# Mutations at the interface between a minibinder and a four-helix bundle

The target is a four-helix bundle protein from Candidatus Curtissbacteria, possibly one domain of a longer chain. Its binding site is a helical surface where leucines, alanines and tyrosines lie among glutamates and lysines.

Target sequence: MIYDVTDLDVYNRALKALNLVYRLEKQIPNSHYRLAIQLTSAAEGIPAHIAEGFAKRRSIKEWRRYLDIAMGSSDETITQARAINVLSDHFVKIDKNLCNQVTSEYKIISKQLNKLKNNWVDYYKKI

The starting design is an 82-residue minibinder: PPTREEYARMSREELAEIFRRAVARLRKNPDDYIANYIIRWGFSSAKPEDRPALAELLRELLKGIPEAAALIEAHLKKVLRQ

Predicted complex (target, then binder):
Amino acid sequence: MIYDVTDLDVYNRALKALNLVYRLEKQIPNSHYRLAIQLTSAAEGIPAHIAEGFAKRRSIKEWRRYLDIAMGSSDETITQARAINVLSDHFVKIDKNLCNQVTSEYKIISKQLNKLKNNWVDYYKKI
Amino acid sequence: PPTREEYARMSREELAEIFRRAVARLRKNPDDYIANYIIRWGFSSAKPEDRPALAELLRELLKGIPEAAALIEAHLKKVLRQ
């Protein structure tokens, strides 16, 4: 049974994925600090939106809305990681493998968010 | 980590204590991504009227960890400009 937001695999994955995001942030040159802010802001929003939606889950509409917002933040994180991957062609400090790890991890997160949104709806239809 | 709504209900002193604990974790392990997240998301979620004092507190606390301080400072400035 799901009693707390920490029972959700995607919530825990989104928090853990911040490890990769903050490591990538450290590699972004100061001349491009806006990309770093965009990356970290998007990634940080994901667990926050999951937790906020979960707190309001009595309303299925609100729960789904926050999951949609979290999916948007995950897709934005992927977009920023791809931009940083292109930037790595000009800055050797940026590790392309780390960019790829971020992209891959957030693709999984987006899929898990969609699955949670759809499965949660099916669960409540039986009630 | 607290939600945005949970942070918004906290007093400035409650938030300050959370930040002191998070910075203490960051001192022990600069790669503590949870502590990093607590500081950044907590600051973004703070009441606008509390942000200047909390920013000053964070700047003081972070003096001992200059790499983290520089990255977090960029975040503080972004939030304060909103």

All structures and binding effects described here are computed, and none is measured.

Initially, binder helix 3 lays Y33, I34, N36, Y37, R40 and W41 across the target surface around L15, L18, Y22 and E44. Binder helix 1 reaches target E52 and K56, while helix 5 meets target E25, I37 and S41. Every mutation is in the binder, and each mutant is compared with the baseline, the best design up to that point.

## Y33F/R40F

Y33F/R40F is predicted to bind much worse than the starting design. Binder Y33 loses its hydroxyl, while replacing R40 removes the charge that pairs with target E25 and E44. The mutant cannot be placed reliably on the target. Losing the salt bridges is a plausible cause, although the two mutations are not separated.

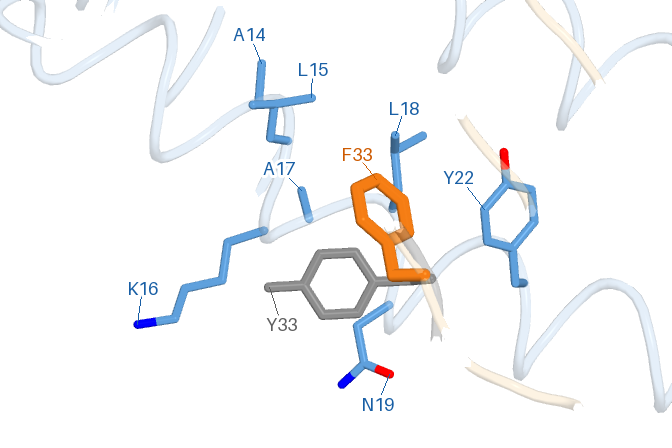
Y33F overlaid on the baseline pose near target L15, L18 and Y22, with the old side chain gray, the new one orange and target residues blue. Dashes in these pictures mark polar contacts in a single prediction; the discussion ignores those that don't recur across predictions.

## T3I/W41F

The calculation strongly disfavors T3I/W41F. In the baseline, binder loop residue T3 grazes target A51, and W41 covers target E44, G45 and A48. Glycine and alanine leave room for a broad ring, which phenylalanine may fill poorly, but no dependable complex emerges to confirm this.

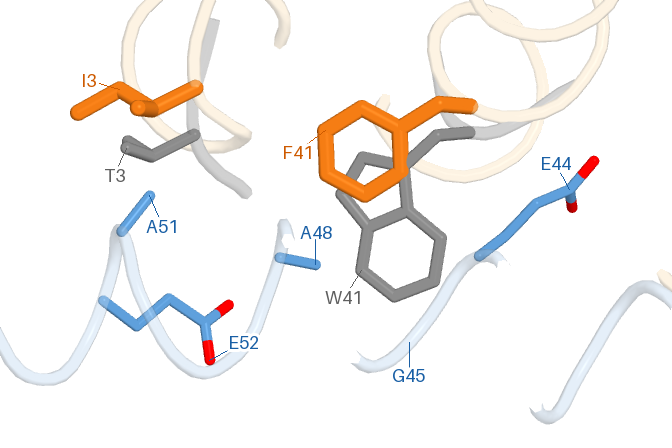
W41F and T3I with target E44, G45, A48 and A51.

## E5Y/Y33W

E5Y/Y33W is predicted to bind worse. In binder helix 1, tyrosine gives up the salt bridge from E5 to target K56 and finds no lasting partner. Tryptophan at 33 retains the contacts with target L15, K16, L18, N19 and Y22, so the missing charge pair is the more visible explanation.

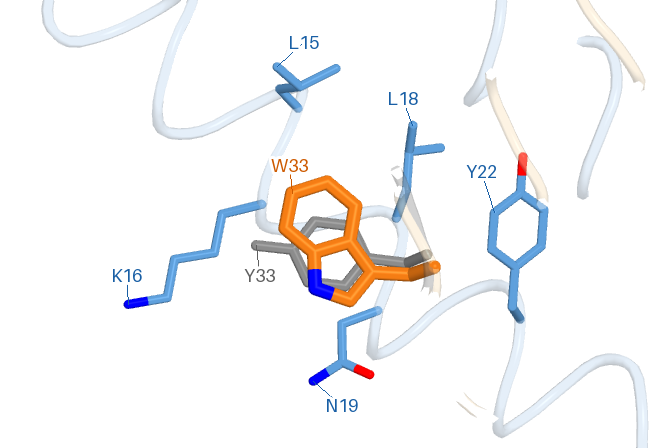
Y33W beside target L15, K16, L18, N19 and Y22.

## P30S/N36D

Predicted binding is much worse for P30S/N36D. Binder loop residue P30 originally just brushes target K26, and N36 rests against target Y22. The mutant's placement is uncertain. Aspartate may be repelled by target E44, or removing the proline may loosen the loop before helix 3.

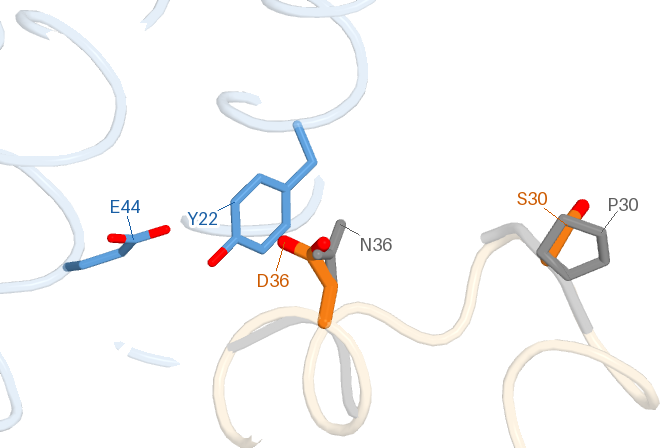
N36D and P30S overlaid on the baseline pose, with target Y22 and E44.

## T3L/R40H

T3L/R40H is heavily disfavored by the calculation, which finds no convincing binding mode. Binder T3 has little contact to lose, whereas R40 lies against target Y22 and bridges target E25 and E44. Histidine, shorter and mostly neutral, probably cannot do the same.

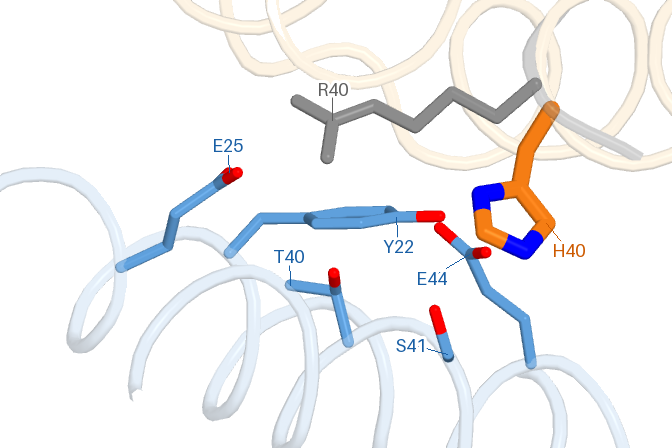
R40H overlaid on the baseline pose near target Y22, E25 and E44.

## L71W/A74T

With L71W/A74T, the design is predicted to bind worse. Both mutations lie in binder helix 5. Position 71 shifts its contact from target E25 to K26, and position 74 loses its faint touch on target I37. The bulkier ring may fit this edge less well, and threonine is less suited to a helix than alanine.

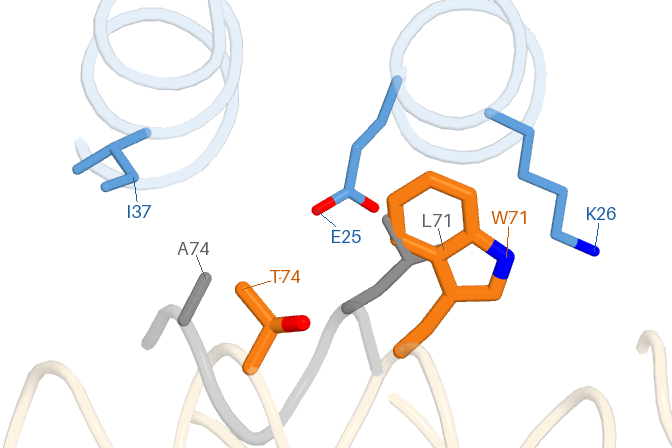
L71W and A74T with target E25, K26 and I37.

## N36D/R40K

The N36D/R40K mutant is predicted to bind far worse, and its position on the target is unresolved. Both original residues touch target Y22. Lysine preserves the charge at binder position 40 but lacks arginine's flat, forked end, which can engage target E25 and E44 together. The new aspartate could also be responsible.

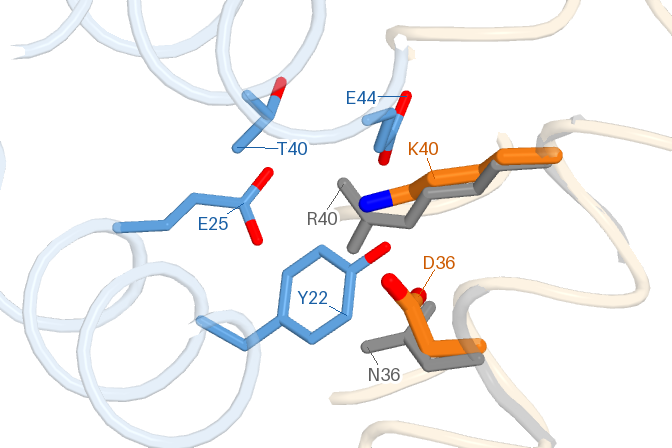
R40K and N36D overlaid on the baseline pose near target Y22, E25 and E44.

## Y33L/L71M

Y33L/L71M brings a large decline in predicted binding. Leucine at 33 keeps target L18, N19 and Y22 but misses L15 and K16, while methionine at 71 meets target K26 instead of E25. Binder T3 gains target E52, yet binder P1 and R4 lose target L15 and E52, respectively. The smaller side chain at 33 may cover this patch inadequately.

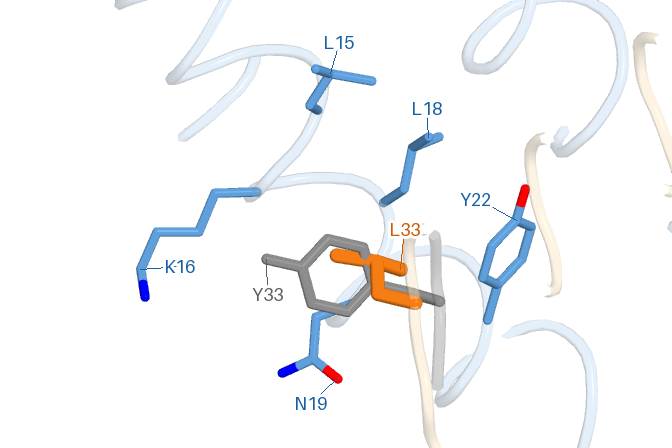
Y33L with target L15, K16, L18, N19 and Y22.

## Y33F/A74I

The calculation rates Y33F/A74I about level with the baseline, and it is not adopted. Phenylalanine loses target L15 but holds the other neighbors of binder Y33, while isoleucine at 74 makes fuller contact with target I37. These changes may offset each other. The hydroxyl appears dispensable here, which points toward R40F as the main liability in Y33F/R40F.

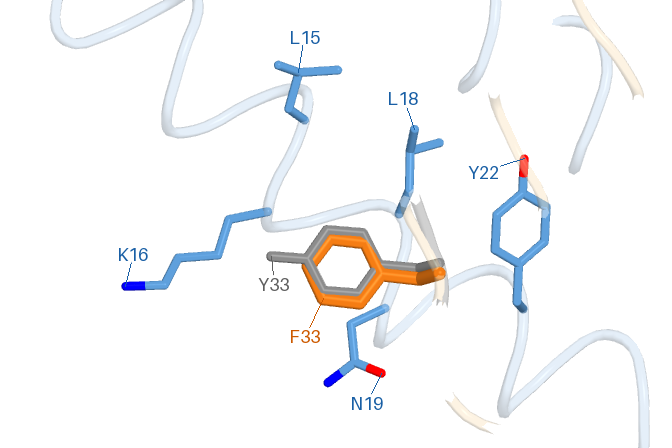
Y33F beside target L15, K16, L18, N19 and Y22.

## E5Y/Y33L

E5Y/Y33L is strongly disfavored by the calculation. Position 5 trades its salt bridge to target K56 for a glancing contact with E52, and leucine at 33 again misses target L15. Binder R4 also stops nestling against target E52, and binder K78 loses its hydrogen bond to target S41. Since E5Y/Y33W suffers less, position 33 seems to prefer an aromatic ring to leucine.

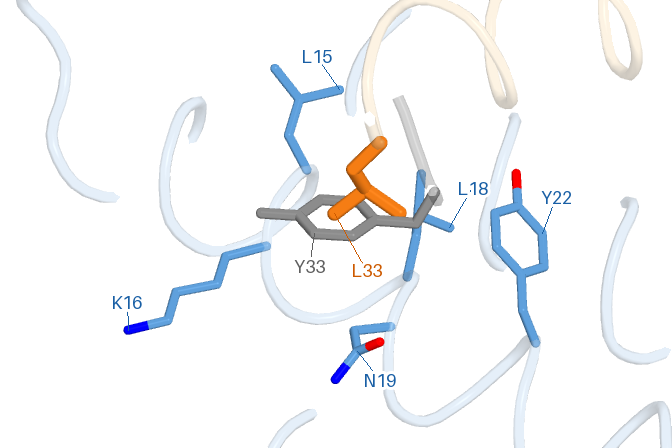
Y33L among target L15, K16, L18, N19 and Y22.

## P1I/Y33F

For P1I/Y33F, the prediction is worse binding. Isoleucine at the binder's N terminus still touches target L15, and phenylalanine keeps all the partners of Y33. Binder E67 gains contact with target K26, while binder R4 loses its packing against target E52. These modest shifts do not clearly explain the result.

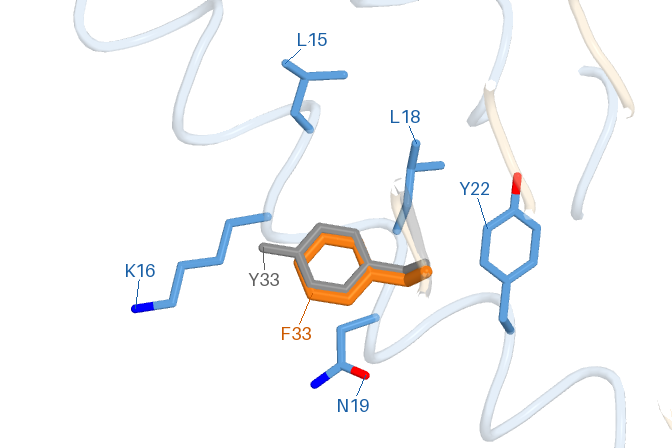
Y33F with target L15, K16, L18, N19 and Y22.

## Y37W/L71K

Y37W/L71K is predicted to bind much worse. Tryptophan preserves the contacts of binder Y37 with target L15, L18, E44 and P47, including the hydrogen bond to the E44 backbone, and adds A48. Lysine at 71 stays against target E25. However, binder P1 and R4 disengage from target L15 and E52, suggesting that extra bulk at the center may displace the binder's N-terminal end.

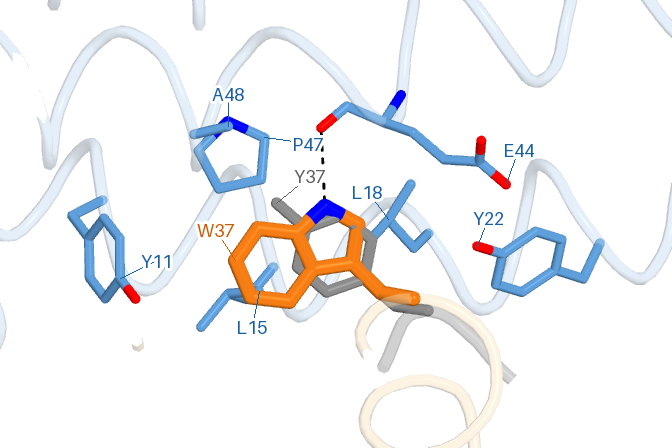
Y37W with target L15, L18, E44, P47 and A48.

## Y33K/K78S

The calculation disfavors Y33K/K78S by a wide margin and yields no trustworthy complex. Lysine replaces the broad ring at binder position 33 with a flexible, positive chain near target K16. In helix 5, serine is probably too short to reach target I37 and S41 as binder K78 does. Either change could contribute.

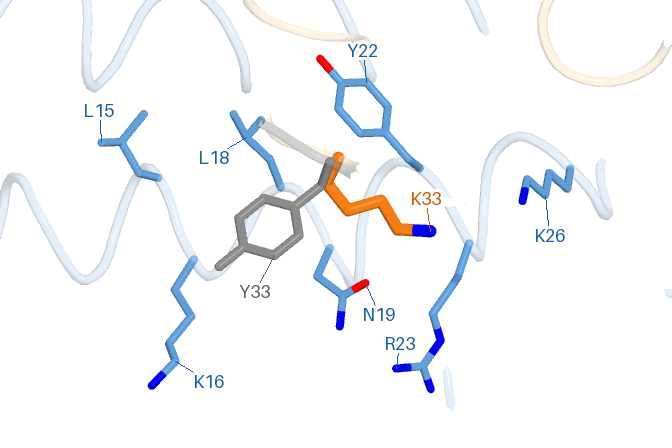
Y33K overlaid on the baseline pose near target L15, K16, N19 and Y22.

## E6Q/K78H

E6Q/K78H is predicted to bind better and becomes the baseline. Position 6 in binder helix 1 has no persistent target contact before or after. Histidine at 78 remains against target I37 but lacks lysine's hydrogen bond to target S41. The contacts do not account for the gain, and neither mutation can be credited alone.

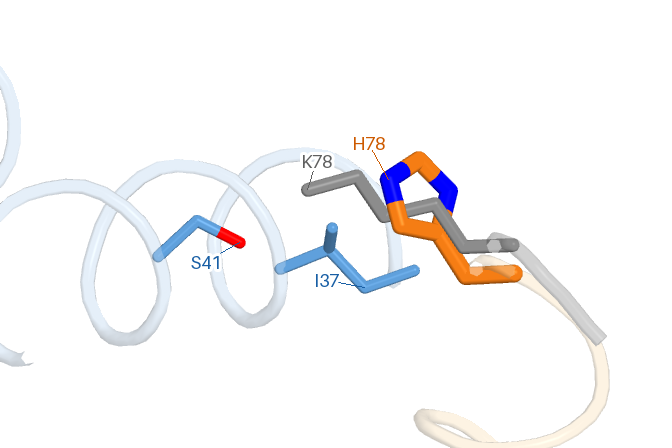
K78H beside target I37 and S41.

## P1M/N36K

Adding P1M/N36K leaves predicted binding essentially unchanged, so the baseline stands. Methionine reaches target Y11 as well as L15. Binder T3 gains target E52, and binder Y37 and R40 form hydrogen bonds to the target's A48 backbone and T40, respectively. Lysine at 36 keeps target Y22 but approaches target K26, where repulsion may cancel these gains.

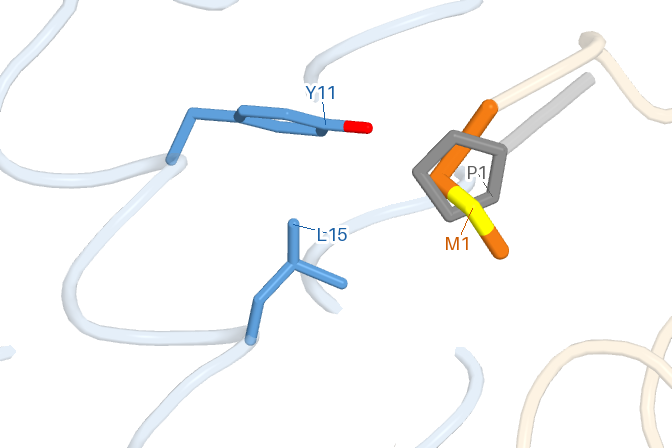
P1M beside target Y11 and L15.

## N36K/R40H

Much worse binding is predicted for N36K/R40H, with no well-defined arrangement of the two proteins. In the baseline, both binder positions touch target Y22, and R40 also contacts target E44 and pairs with E25. Because N36K is tolerated alongside P1M, losing the arginine is the likelier cause.

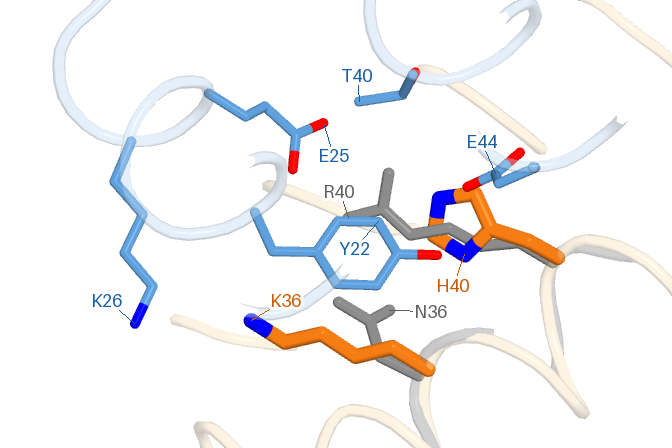
R40H and N36K overlaid on the baseline pose near target Y22, E25, K26 and E44.

## E5W/Y37V

E5W/Y37V is sharply disfavored by the calculation. Tryptophan cannot reproduce the salt bridge from binder E5 to target K56. Valine lacks both the ring that binder Y37 sets among target L15, L18 and P47 and the hydroxyl suited to bonding with the target E44 backbone. These losses may explain why the mutant has no reliable placement.

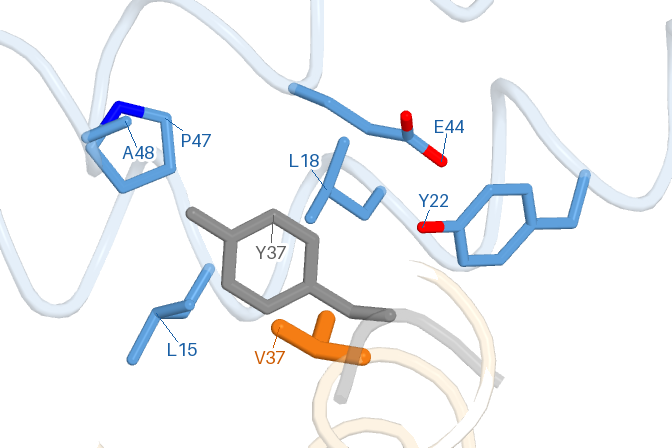
Y37V with target L15, L18, E44 and P47.

## P1M/R4S

The calculation favors P1M/R4S, and both mutations join E6Q/K78H in the baseline. Methionine only skims target Y11 and L15, whereas proline rested on L15. The salt bridge from binder R4 to target E52 gives way to hydrogen bonds from the backbone of binder S4 and E5. A small residue may let target E52 approach the exposed amides at the start of helix 1, even though this brings it near the like charge of binder E5.

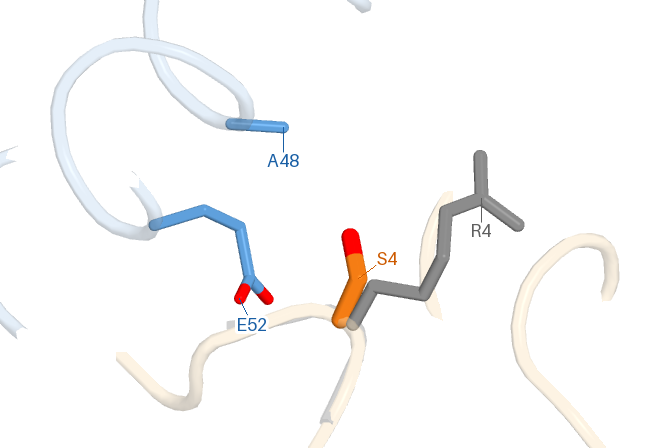
R4S beside target A48 and E52.

## T3H/E5D

T3H/E5D is predicted to bind about as well as the baseline and is not carried forward. Histidine at 3 leaves target A51 to hydrogen-bond with target D4 and touch V5. Aspartate at 5 lies against target A51 and E52, losing the K56 salt bridge and the backbone bond to E52. Binder S4 switches from target E52 to Y11, and binder Y33 and I34 lose target L15. Gains and losses appear to balance.

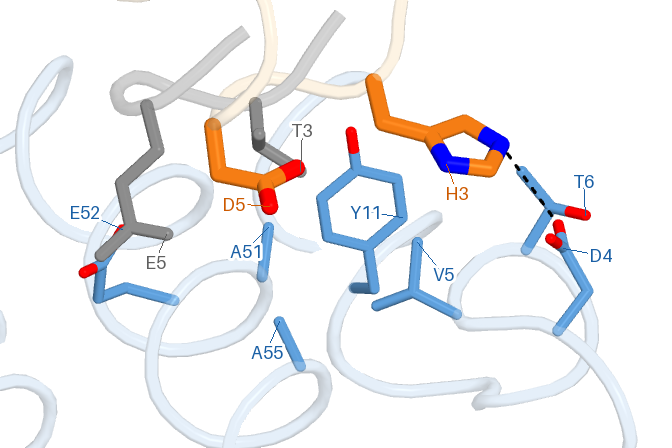
E5D and T3H, with the baseline binder overlaid on the new pose, near target D4, V5, Y11, A51 and E52.

## P1M/R4S/E6Q/K78H and the preferences of the target

The best design carries P1M/R4S/E6Q/K78H. It has a confidently modelled interface and is predicted to bind far better than the starting design.

Final sequence: MPTSEQYARMSREELAEIFRRAVARLRKNPDDYIANYIIRWGFSSAKPEDRPALAELLRELLKGIPEAAALIEAHLKHVLRQ

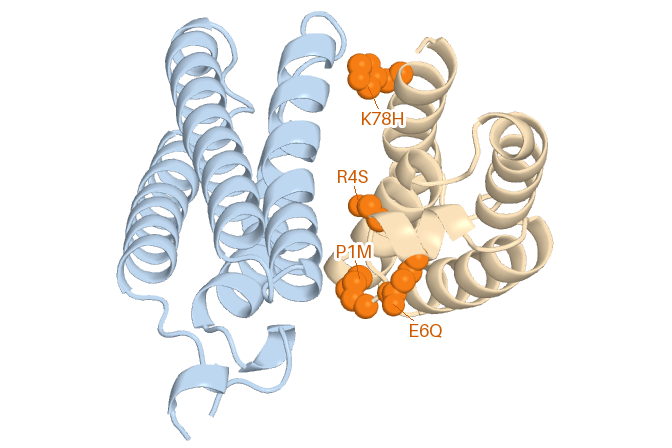
The final complex, with the target pale blue, the binder pale orange and side chains that differ from the start as orange spheres.

The predictions favor keeping binder helix 3 as the core of the interface. Position 40 suits arginine, which lies against target Y22 and pairs with E25 and E44; every mutant replacing it fares far worse. Binder position 37 suits tyrosine, combining nonpolar contact with a hydrogen bond to the target backbone, and position 41 suits tryptophan over target G45 and A48. Binder position 33 prefers an aromatic ring along the target helix from L15 to Y22. Because the mutations come in pairs, these assignments remain inferences.

The predicted gains come at the edges, from methionine at binder position 1 with serine at 4, whose backbone engages target E52, and from glutamine at 6 with histidine at 78, which meets target I37. An acidic residue appears worth retaining at binder position 5. The calculations discourage designs with aromatics at 5, leucine or lysine at 33, aspartate at 36, or the tested replacements for binder Y37, R40 and W41, even when a larger side chain adds a local contact.